# Editing a minibinder against biotin carboxyl carrier protein

The target is the biotin carboxyl carrier protein of acetyl-CoA carboxylase from Pseudomonadota.

Target sequence: MLEVTAPFVGIFYRAPRPGAPPYIEVGSQVVEDTTIGIIEVMKLMNAVRAEARGTVVEILVADGAVVEYGQALVRISRGAQRG

Starting binder sequence: EDYEEQFRRIFADREGRREFKEFQRDSRDEVEADPEYDRLADELRGLNPGDPAWRRAHQRQGEILLRAFAEWLRRERRR

Modelled complex:
């Protein structure tokens, strides 16, 4: 089980703009360079990458919530279907 | 080179995190009110992250932020 953590302090968004579909949902398959969300720092939108391969099992932070450096954002299962 | 690598390096360092937090407190309103910075933020809202135009504007906005931070640090340390 891996966690994607916030690389900066800011406001977490699940989509590139209001009204756009979210980058990922619970159940989404991700790879290392998959964008999982955005952290806004002083209006600068910083993509957050999964940095791992697997399945999103939990999104730990509400859309629009303030996050701190190192705060867990998303939990990824590394092949929950693999034996 | 790429602003994202420099930005990540700041936050990977404990002192960098503290300094950036102080910079945000001191300068957030001024940086966000900068017409070019604000214009770039608005432009990016209308573009998809996969677009070359988005990437270019995003890089430019990041460079402005990092320059403001570096200048703030110089003032804080030279006083």
């Amino acid at each position: 089980m891996l966690e994607v953590t916030a690389p900066f302090v800011g406001i977490f968004y699940r989509a590139p703009r209001p009204g756009a579909p979210p980058y990922i949902e619970v159940g989404s398959q991700v790879v290392e360079d998959t964008t999982i969300g955005i952290i806004e720092v002083m209006k600068l939108m910083n993509a957050v990458r999964a940095e791992a391969r697997g399945t999103v099992v939990e999104i730990l932070v509400a859309d629009g919530a303030v996050v701190e450096y190192g705060q867990a954002l998303v939990r990824i299962s590394r092949g929950a279907q693999r034996g | 080179e790429d602003y994202e690598e420099q930005f990540r390096r700041i936050f990977a360092d404990r002192e960098g995190r503290r300094e950036f937090k102080e910079f945000q407190r001191d300068s957030r309103d001024e940086v966000e009110a900068d017409p070019e910075y604000d214009r770039l933020a608005d432009e990016l809202r209308g573009l998809n992250p996969g677009d070359p135009a988005w990437r270019r504007a995003h890089q430019r906005q990041g460079e402005i932020l990092l320059r403001a931070f570096a200048e703030w640090l110089r003032r804080e340390r030279r006083r």

All structures and binding outcomes described here are computed predictions, and none has been measured.

## 1. Arg74Glu

Binder Arg74 sits in helix 4 and makes no steady contact with the target. With its charge reversed, the variant performs about as well in silico as the starting design, which remains the incumbent, or best design so far. Glutamate finds no lasting partner either, which probably explains the indifference.

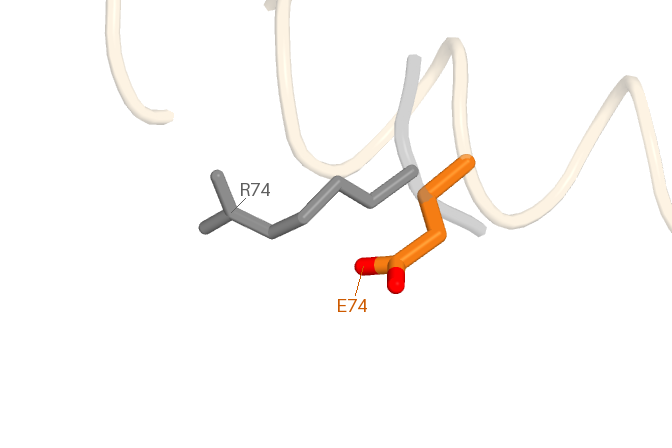
Arg74Glu, with the old side chain gray and the new one orange; target residues, blue in close-ups, are too distant to appear here. Throughout, dashed lines are the polar contacts of just the one model drawn; the discussion ignores those that don't recur across predictions.

## 2. Phe7Met

In binder helix 1, Phe7 rests against target Phe8, Val41 and Asn46. Trading its ring for flexible methionine makes little difference in silico, so the incumbent stays. Met7 touches only target Phe8, suggesting that the ring's other contacts are dispensable in this setting.

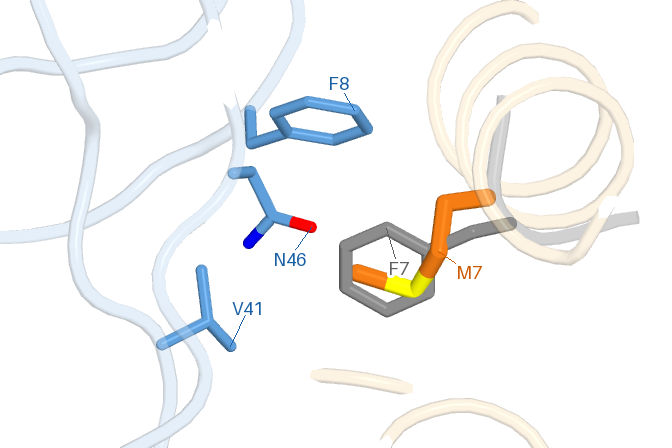
Phe7Met beside target Phe8, Val41 and Asn46.

## 3. Pro49Ile + Gln61Arg

Pro49, in a binder loop, grazes target Pro16 and Tyr23. Gln61, in binder helix 4, hydrogen-bonds to the backbone of target Lys43 and leans on Leu44. The double substitution underperforms in silico and is dropped.

Ile49 settles against target Pro16, while Arg61 keeps the backbone bond and shifts its packing to Lys43. Binder His58 picks up target Leu44, but binder Asp38 loses its salt bridge to Lys43. A positive charge beside that lysine may be the problem, though this variant cannot separate the substitutions.

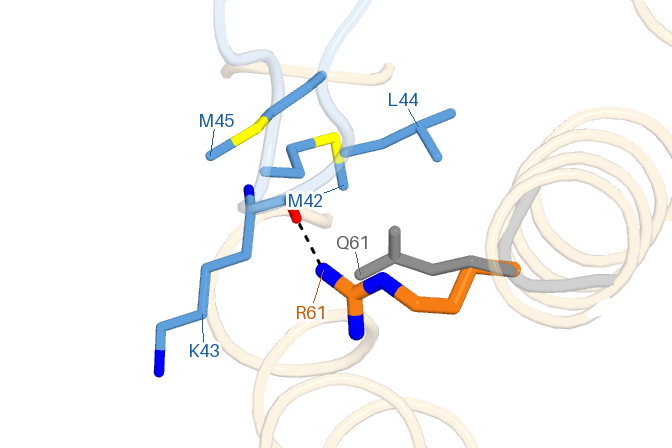
Gln61Arg with target Met42, Lys43, Leu44 and Met45.

## 4. Phe11His + Pro49Ile

The same loop substitution now accompanies a change in binder helix 1, where Phe11 lies against target Phe8 and Tyr69. This pair outperforms the starting design in silico and becomes the incumbent.

His11 keeps the contact with target Phe8 but not Tyr69. Ile49 packs against target Tyr23, and binder Asn48 gains a hydrogen bond to target Arg17. Removing proline's backbone constraint may let the loop fit more closely, but either substitution could be responsible for the gain.

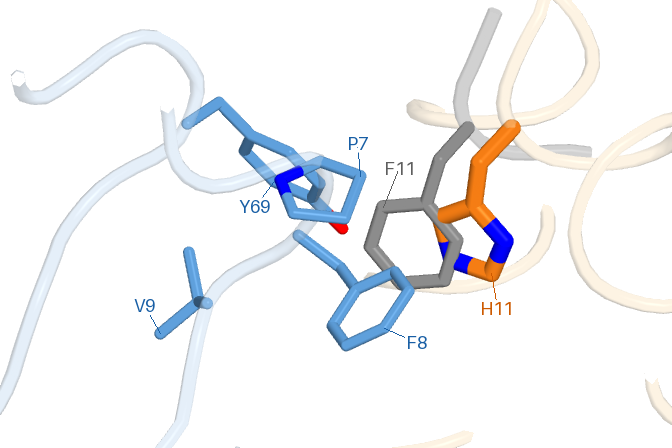
Phe11His near target Pro7, Phe8, Val9 and Tyr69.

## 5. Tyr37Arg

From binder helix 3, Tyr37 hydrogen-bonds to the backbone of target Met42. Arginine here underperforms by a wide margin in silico and is discarded. The complex cannot be modelled with confidence, so the new contacts are unknown. Plausibly, tyrosine's rigid ring positions its hydrogen-bonding group in a way that a flexible, charged chain cannot.

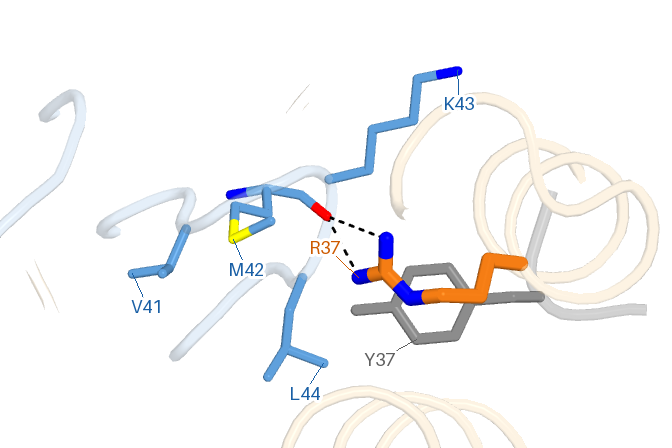
Tyr37Arg with target Val41, Met42, Lys43 and Leu44.

## 6. Gln61Arg

Binder Gln61, which bonds to the target's Lys43 backbone and touches Leu44, now changes to arginine alone. In silico, the variant heavily underperforms the incumbent.

Arg61 preserves both contacts, yet the binder loses its Asp38 salt bridge to target Lys43 and its Asn48 hydrogen bond to target Arg17. The extra length and positive charge probably unsettle the surrounding interface. A substitution can keep its own contacts and still be costly.

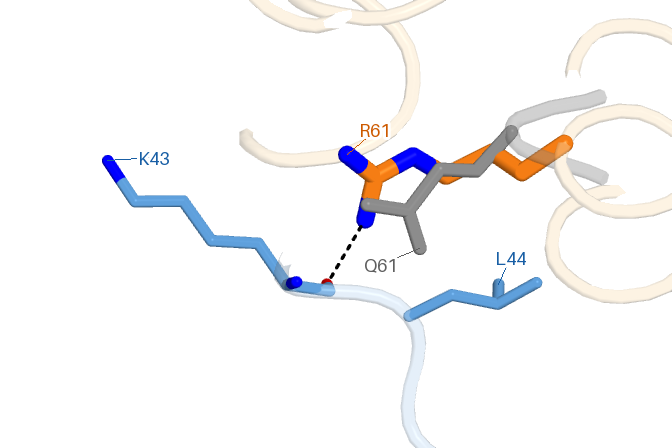
Gln61Arg next to target Lys43 and Leu44.

## 7. Gln61Trp

Tryptophan replaces the same binder glutamine, facing target Lys43 and Leu44. The result underperforms severely in silico, and the incumbent stands. No reliable binding geometry emerges. A likely reading is that the bulky indole does not fit where a slim amide reaches the target backbone.

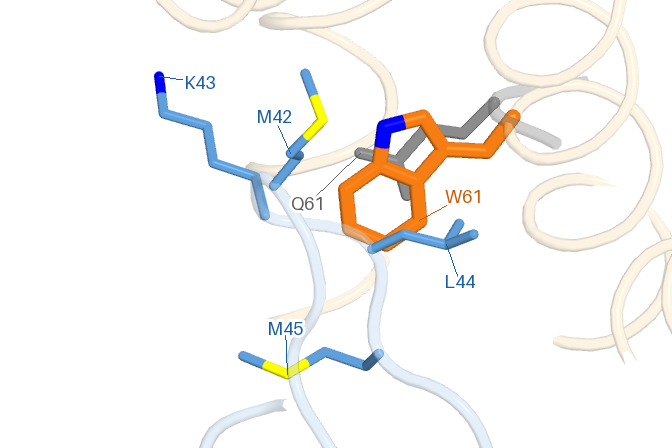
Gln61Trp alongside target Met42, Lys43, Leu44 and Met45.

## 8. Gln61Arg + Leu65Gln

Arginine at binder position 61 is joined by a substitution one turn along helix 4, where Leu65 contacts target Met42 and Leu44. Together they underperform greatly in silico, and neither is kept.

The predicted arrangement is too uncertain to assign contacts. Since Gln61Arg alone is already very costly in this incumbent, the result says little about Leu65Gln.

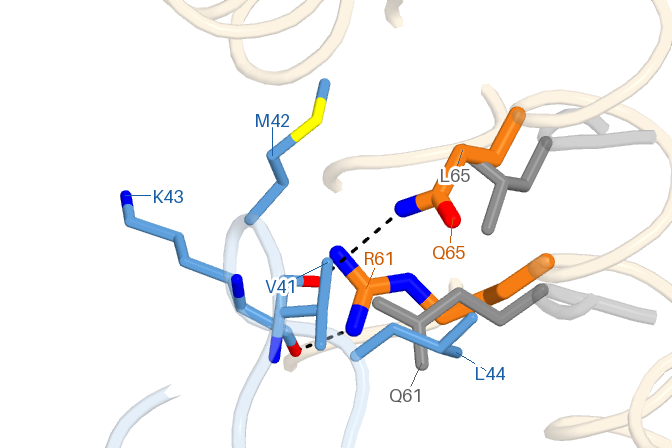
Gln61Arg + Leu65Gln with target Val41, Met42, Lys43 and Leu44.

## 9. Arg17Glu + Phe20Ala

Both positions lie in binder helix 2, with Arg17 resting on target Tyr69 and Phe20 just brushing target Val41 and Met42. The variant underperforms sharply in silico and is set aside.

Neither new residue can be placed dependably against the target. The charge reversal might disrupt the approach to Tyr69, or losing the phenyl ring might leave a cavity in the binder or at the interface. These possibilities cannot be told apart here.

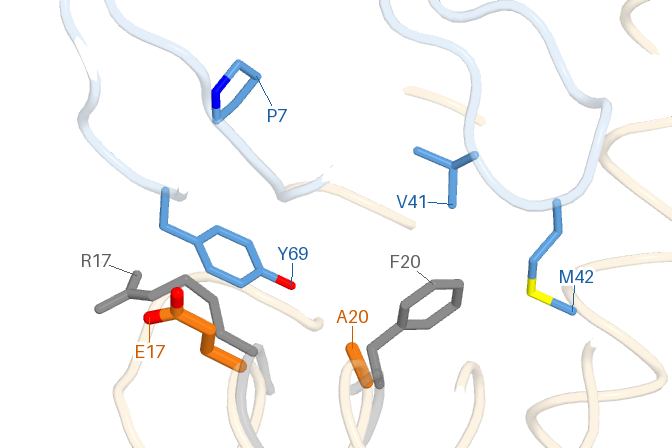
Arg17Glu + Phe20Ala, overlaid on the earlier design's pose, with target Pro7, Val41, Met42 and Tyr69.

## 10. Phe7Val + Asp38Glu

Binder Phe7 touches target Phe8, Val41 and Asn46, while Asp38 in binder helix 3 forms a salt bridge with target Lys43. Changing both underperforms in silico, leaving the incumbent in place.

Val7 reaches only target Phe8, and Glu38 has no stable partner despite keeping the negative charge. Valine's short reach and modest helix propensity could contribute, as could a carboxylate moved out of position.

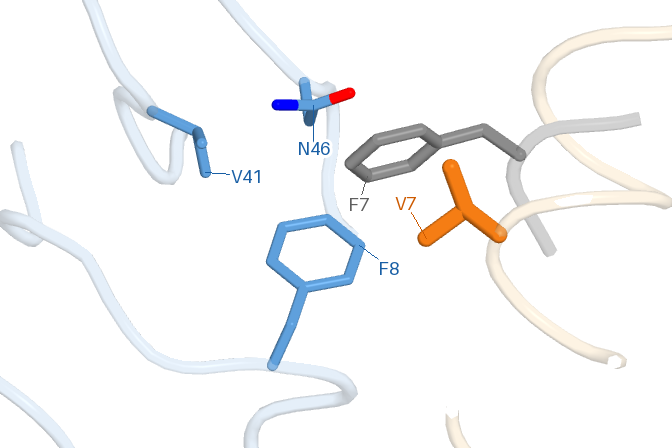
Phe7Val facing target Phe8, Val41 and Asn46.

## 11. Tyr3Phe + Glu4Ile

Early in binder helix 1, Tyr3 lies on target Leu44 and hydrogen-bonds to Asn46, and Glu4 makes a salt bridge with target Arg49. The more hydrophobic pair outperforms the incumbent in silico, and both substitutions are carried forward.

Those polar links disappear, but Phe3 still touches target Leu44, Ile4 meets target Phe8, and binder His58 gains a hydrogen bond to target Asn46. Covering nonpolar surface seems to repay the loss, although this variant does not show each substitution's share.

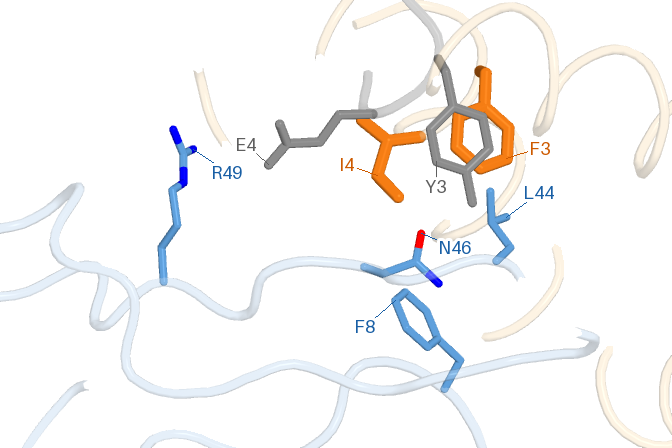
Tyr3Phe + Glu4Ile with target Phe8, Leu44, Asn46 and Arg49.

## 12. Arg17Phe + Glu32Lys

In binder helix 2, Arg17 contacts target Tyr69, and Glu32 lies against target Met42 and Lys43. By a large margin, this variant underperforms in silico, and it goes no further.

Phe17 touches target Val9 as well as Tyr69, and binder His11 also reaches Tyr69. Lys32 loses target Met42 but stays beside Lys43, where like charges may repel. Losing binder Arg17 could also matter, as both variants that replace it fare very poorly, but neither changes it alone.

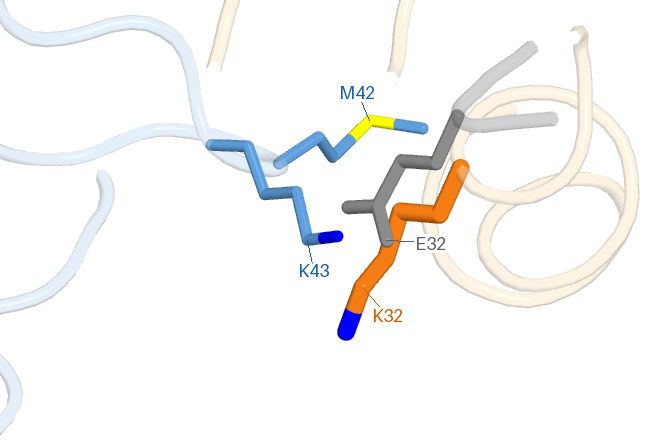
Glu32Lys beside target Met42 and Lys43.

## 13. Phe7Met

Methionine is tried again at binder position 7, where the incumbent's phenylalanine now touches target Phe8 and Val41. The variant outperforms in silico and takes over as incumbent.

Met7 holds both contacts, and its neighbors gain: binder Phe3 adds target Val41 and Asn46, and binder His11 adds target Val9. The substitution was neutral in the starting design, so its value depends on context. With positions 3, 4 and 11 altered, a flexible side chain may let helix 1 settle more snugly.

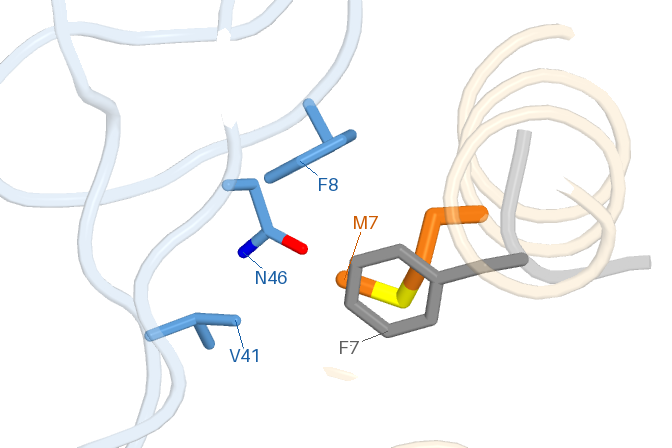
Phe7Met with target Phe8, Val41 and Asn46.

## 14. Ile4Glu

Binder Ile4, now packed against target Phe8 and Asn46, reverts to glutamate. The reversion underperforms in silico, so isoleucine stays.

The salt bridge to target Arg49 returns, but binder Phe3 loses target Val41, and binder Gln61 loses its hydrogen bond to the target's Lys43 backbone. This variant isolates position 4, and suggests that nonpolar packing there seats the binder better than the charge pair does.

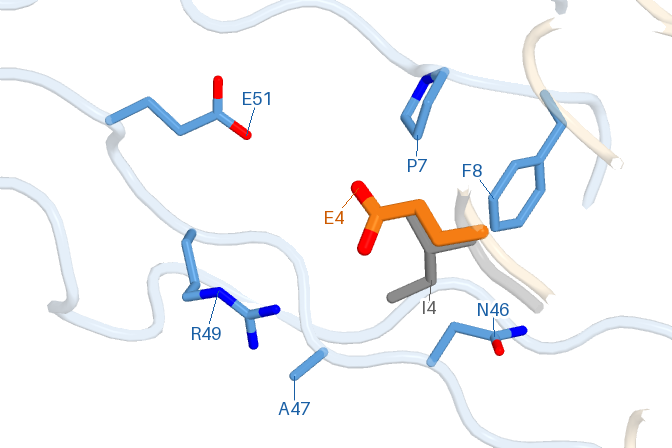
Ile4Glu among target residues including Phe8, Asn46 and Arg49.

## 15. Ile4Tyr + Arg28Phe

Aromatic rings replace binder Ile4, which contacts target Phe8 and Asn46, and helix 2's Arg28, which lies along target Met42. In silico the combination underperforms drastically, and the incumbent holds.

Tyr4 touches target Pro7 and Phe8, Phe28 only skims Met42, and binder Phe3 loses target Val41. Tyrosine may be bulky enough to shift helix 1, or phenylalanine may follow the methionine less well than arginine's long chain does.

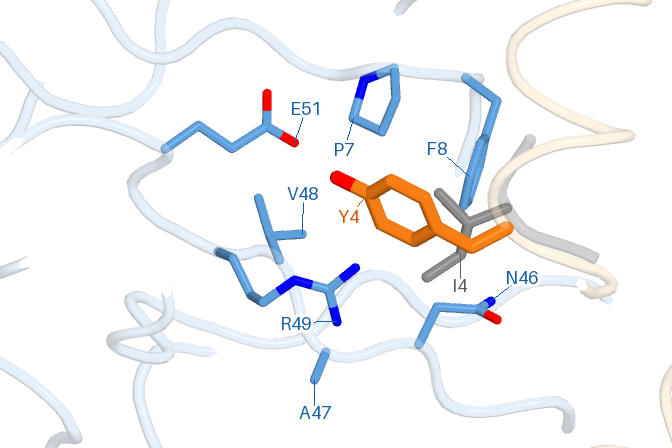
Ile4Tyr with nearby target residues including Pro7, Phe8 and Asn46.

## 16. Gln61Arg + Leu65Gln

This helix 4 pair returns on the current incumbent, where binder Gln61 engages the target's Lys43 backbone and Leu44, and binder Leu65 touches target Met42. The variant underperforms in silico and is not adopted.

Those contacts all survive, and Gln65 adds a hydrogen bond to the backbone of target Val41, so the contacts do not explain the decline. Arg61 is the likelier cause, since every variant carrying it loses ground.

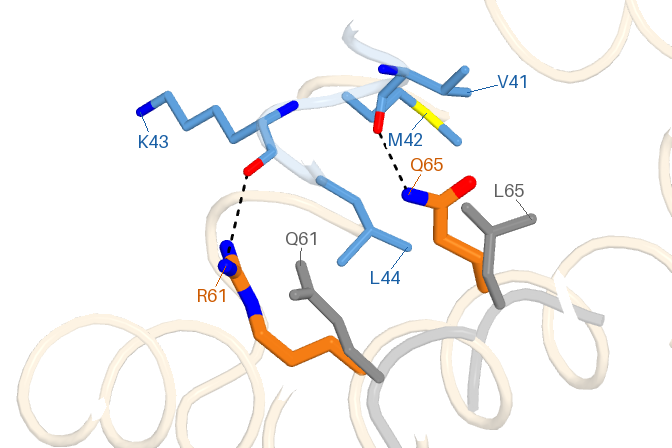
Gln61Arg + Leu65Gln near target Val41, Met42, Lys43 and Leu44.

## 17. Phe3Tyr + Leu65Gln

Binder Phe3 sits against target Val41, Leu44 and Asn46, and binder Leu65 against target Met42. With both made more polar, the variant roughly matches the incumbent in silico and does not replace it.

Tyr3 keeps target Leu44 and Asn46 but loses Val41, while Gln65 keeps Met42 and bonds to the Val41 backbone. Each substitution may be harmless, or a gain may offset a loss.

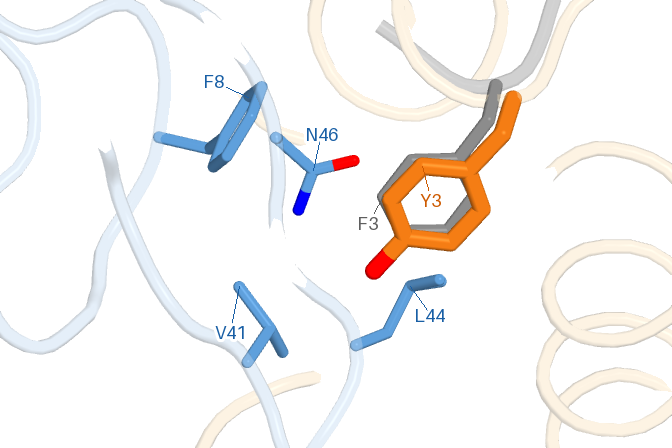
Phe3Tyr with target Phe8, Val41, Leu44 and Asn46.

## The final design

The best design is variant 13, which carries Tyr3Phe + Glu4Ile + Phe7Met + Phe11His + Pro49Ile. It far outperforms the starting design in silico, and its interface is predicted with confidence.

Final binder sequence: EDFIEQMRRIHADREGRREFKEFQRDSRDEVEADPEYDRLADELRGLNIGDPAWRRAHQRQGEILLRAFAEWLRRERRR

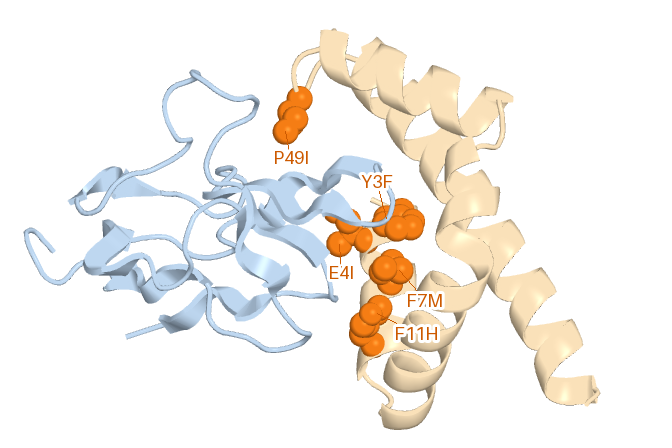
The final complex, with the target pale blue, the binder pale orange and side chains that differ from the start as orange spheres.

## What this target wants from a binder

The predictions favor nonpolar side chains on binder helix 1, covering target Phe8, Val41, Leu44 and Asn46: an aromatic ring at 3, isoleucine at 4 and, in that company, methionine at 7. His11 and Ile49 are favored as a pair, with His11 ending up against target Phe8, Val9 and Tyr69, and Ile49 against target Ile38 and Ala47.

The other center of the modelled interface is the target's Met42 and Lys43 loop. Binder Phe23, Gln24, Arg28, Val31, Glu32 and Leu65 surround the methionine, while Tyr37 and Gln61 hydrogen-bond to the loop's backbone and His58 bonds to the adjoining strand. The predictions favor keeping tyrosine at 37 and glutamine at 61. Position 65 accepts glutamine, at least alongside Tyr3.

On the binder, they argue against arginine at 37 or 61, tryptophan at 61 and glutamate at 4. Evidence from paired substitutions also counsels caution about lysine at 32, tyrosine at 4, valine at 7, and replacing Arg17, Phe20, Arg28 or Asp38. Overall, the predictions favor a binder that covers the nonpolar patch around target Phe8, preserves its backbone hydrogen bonds and adds no positive charge near target Lys43.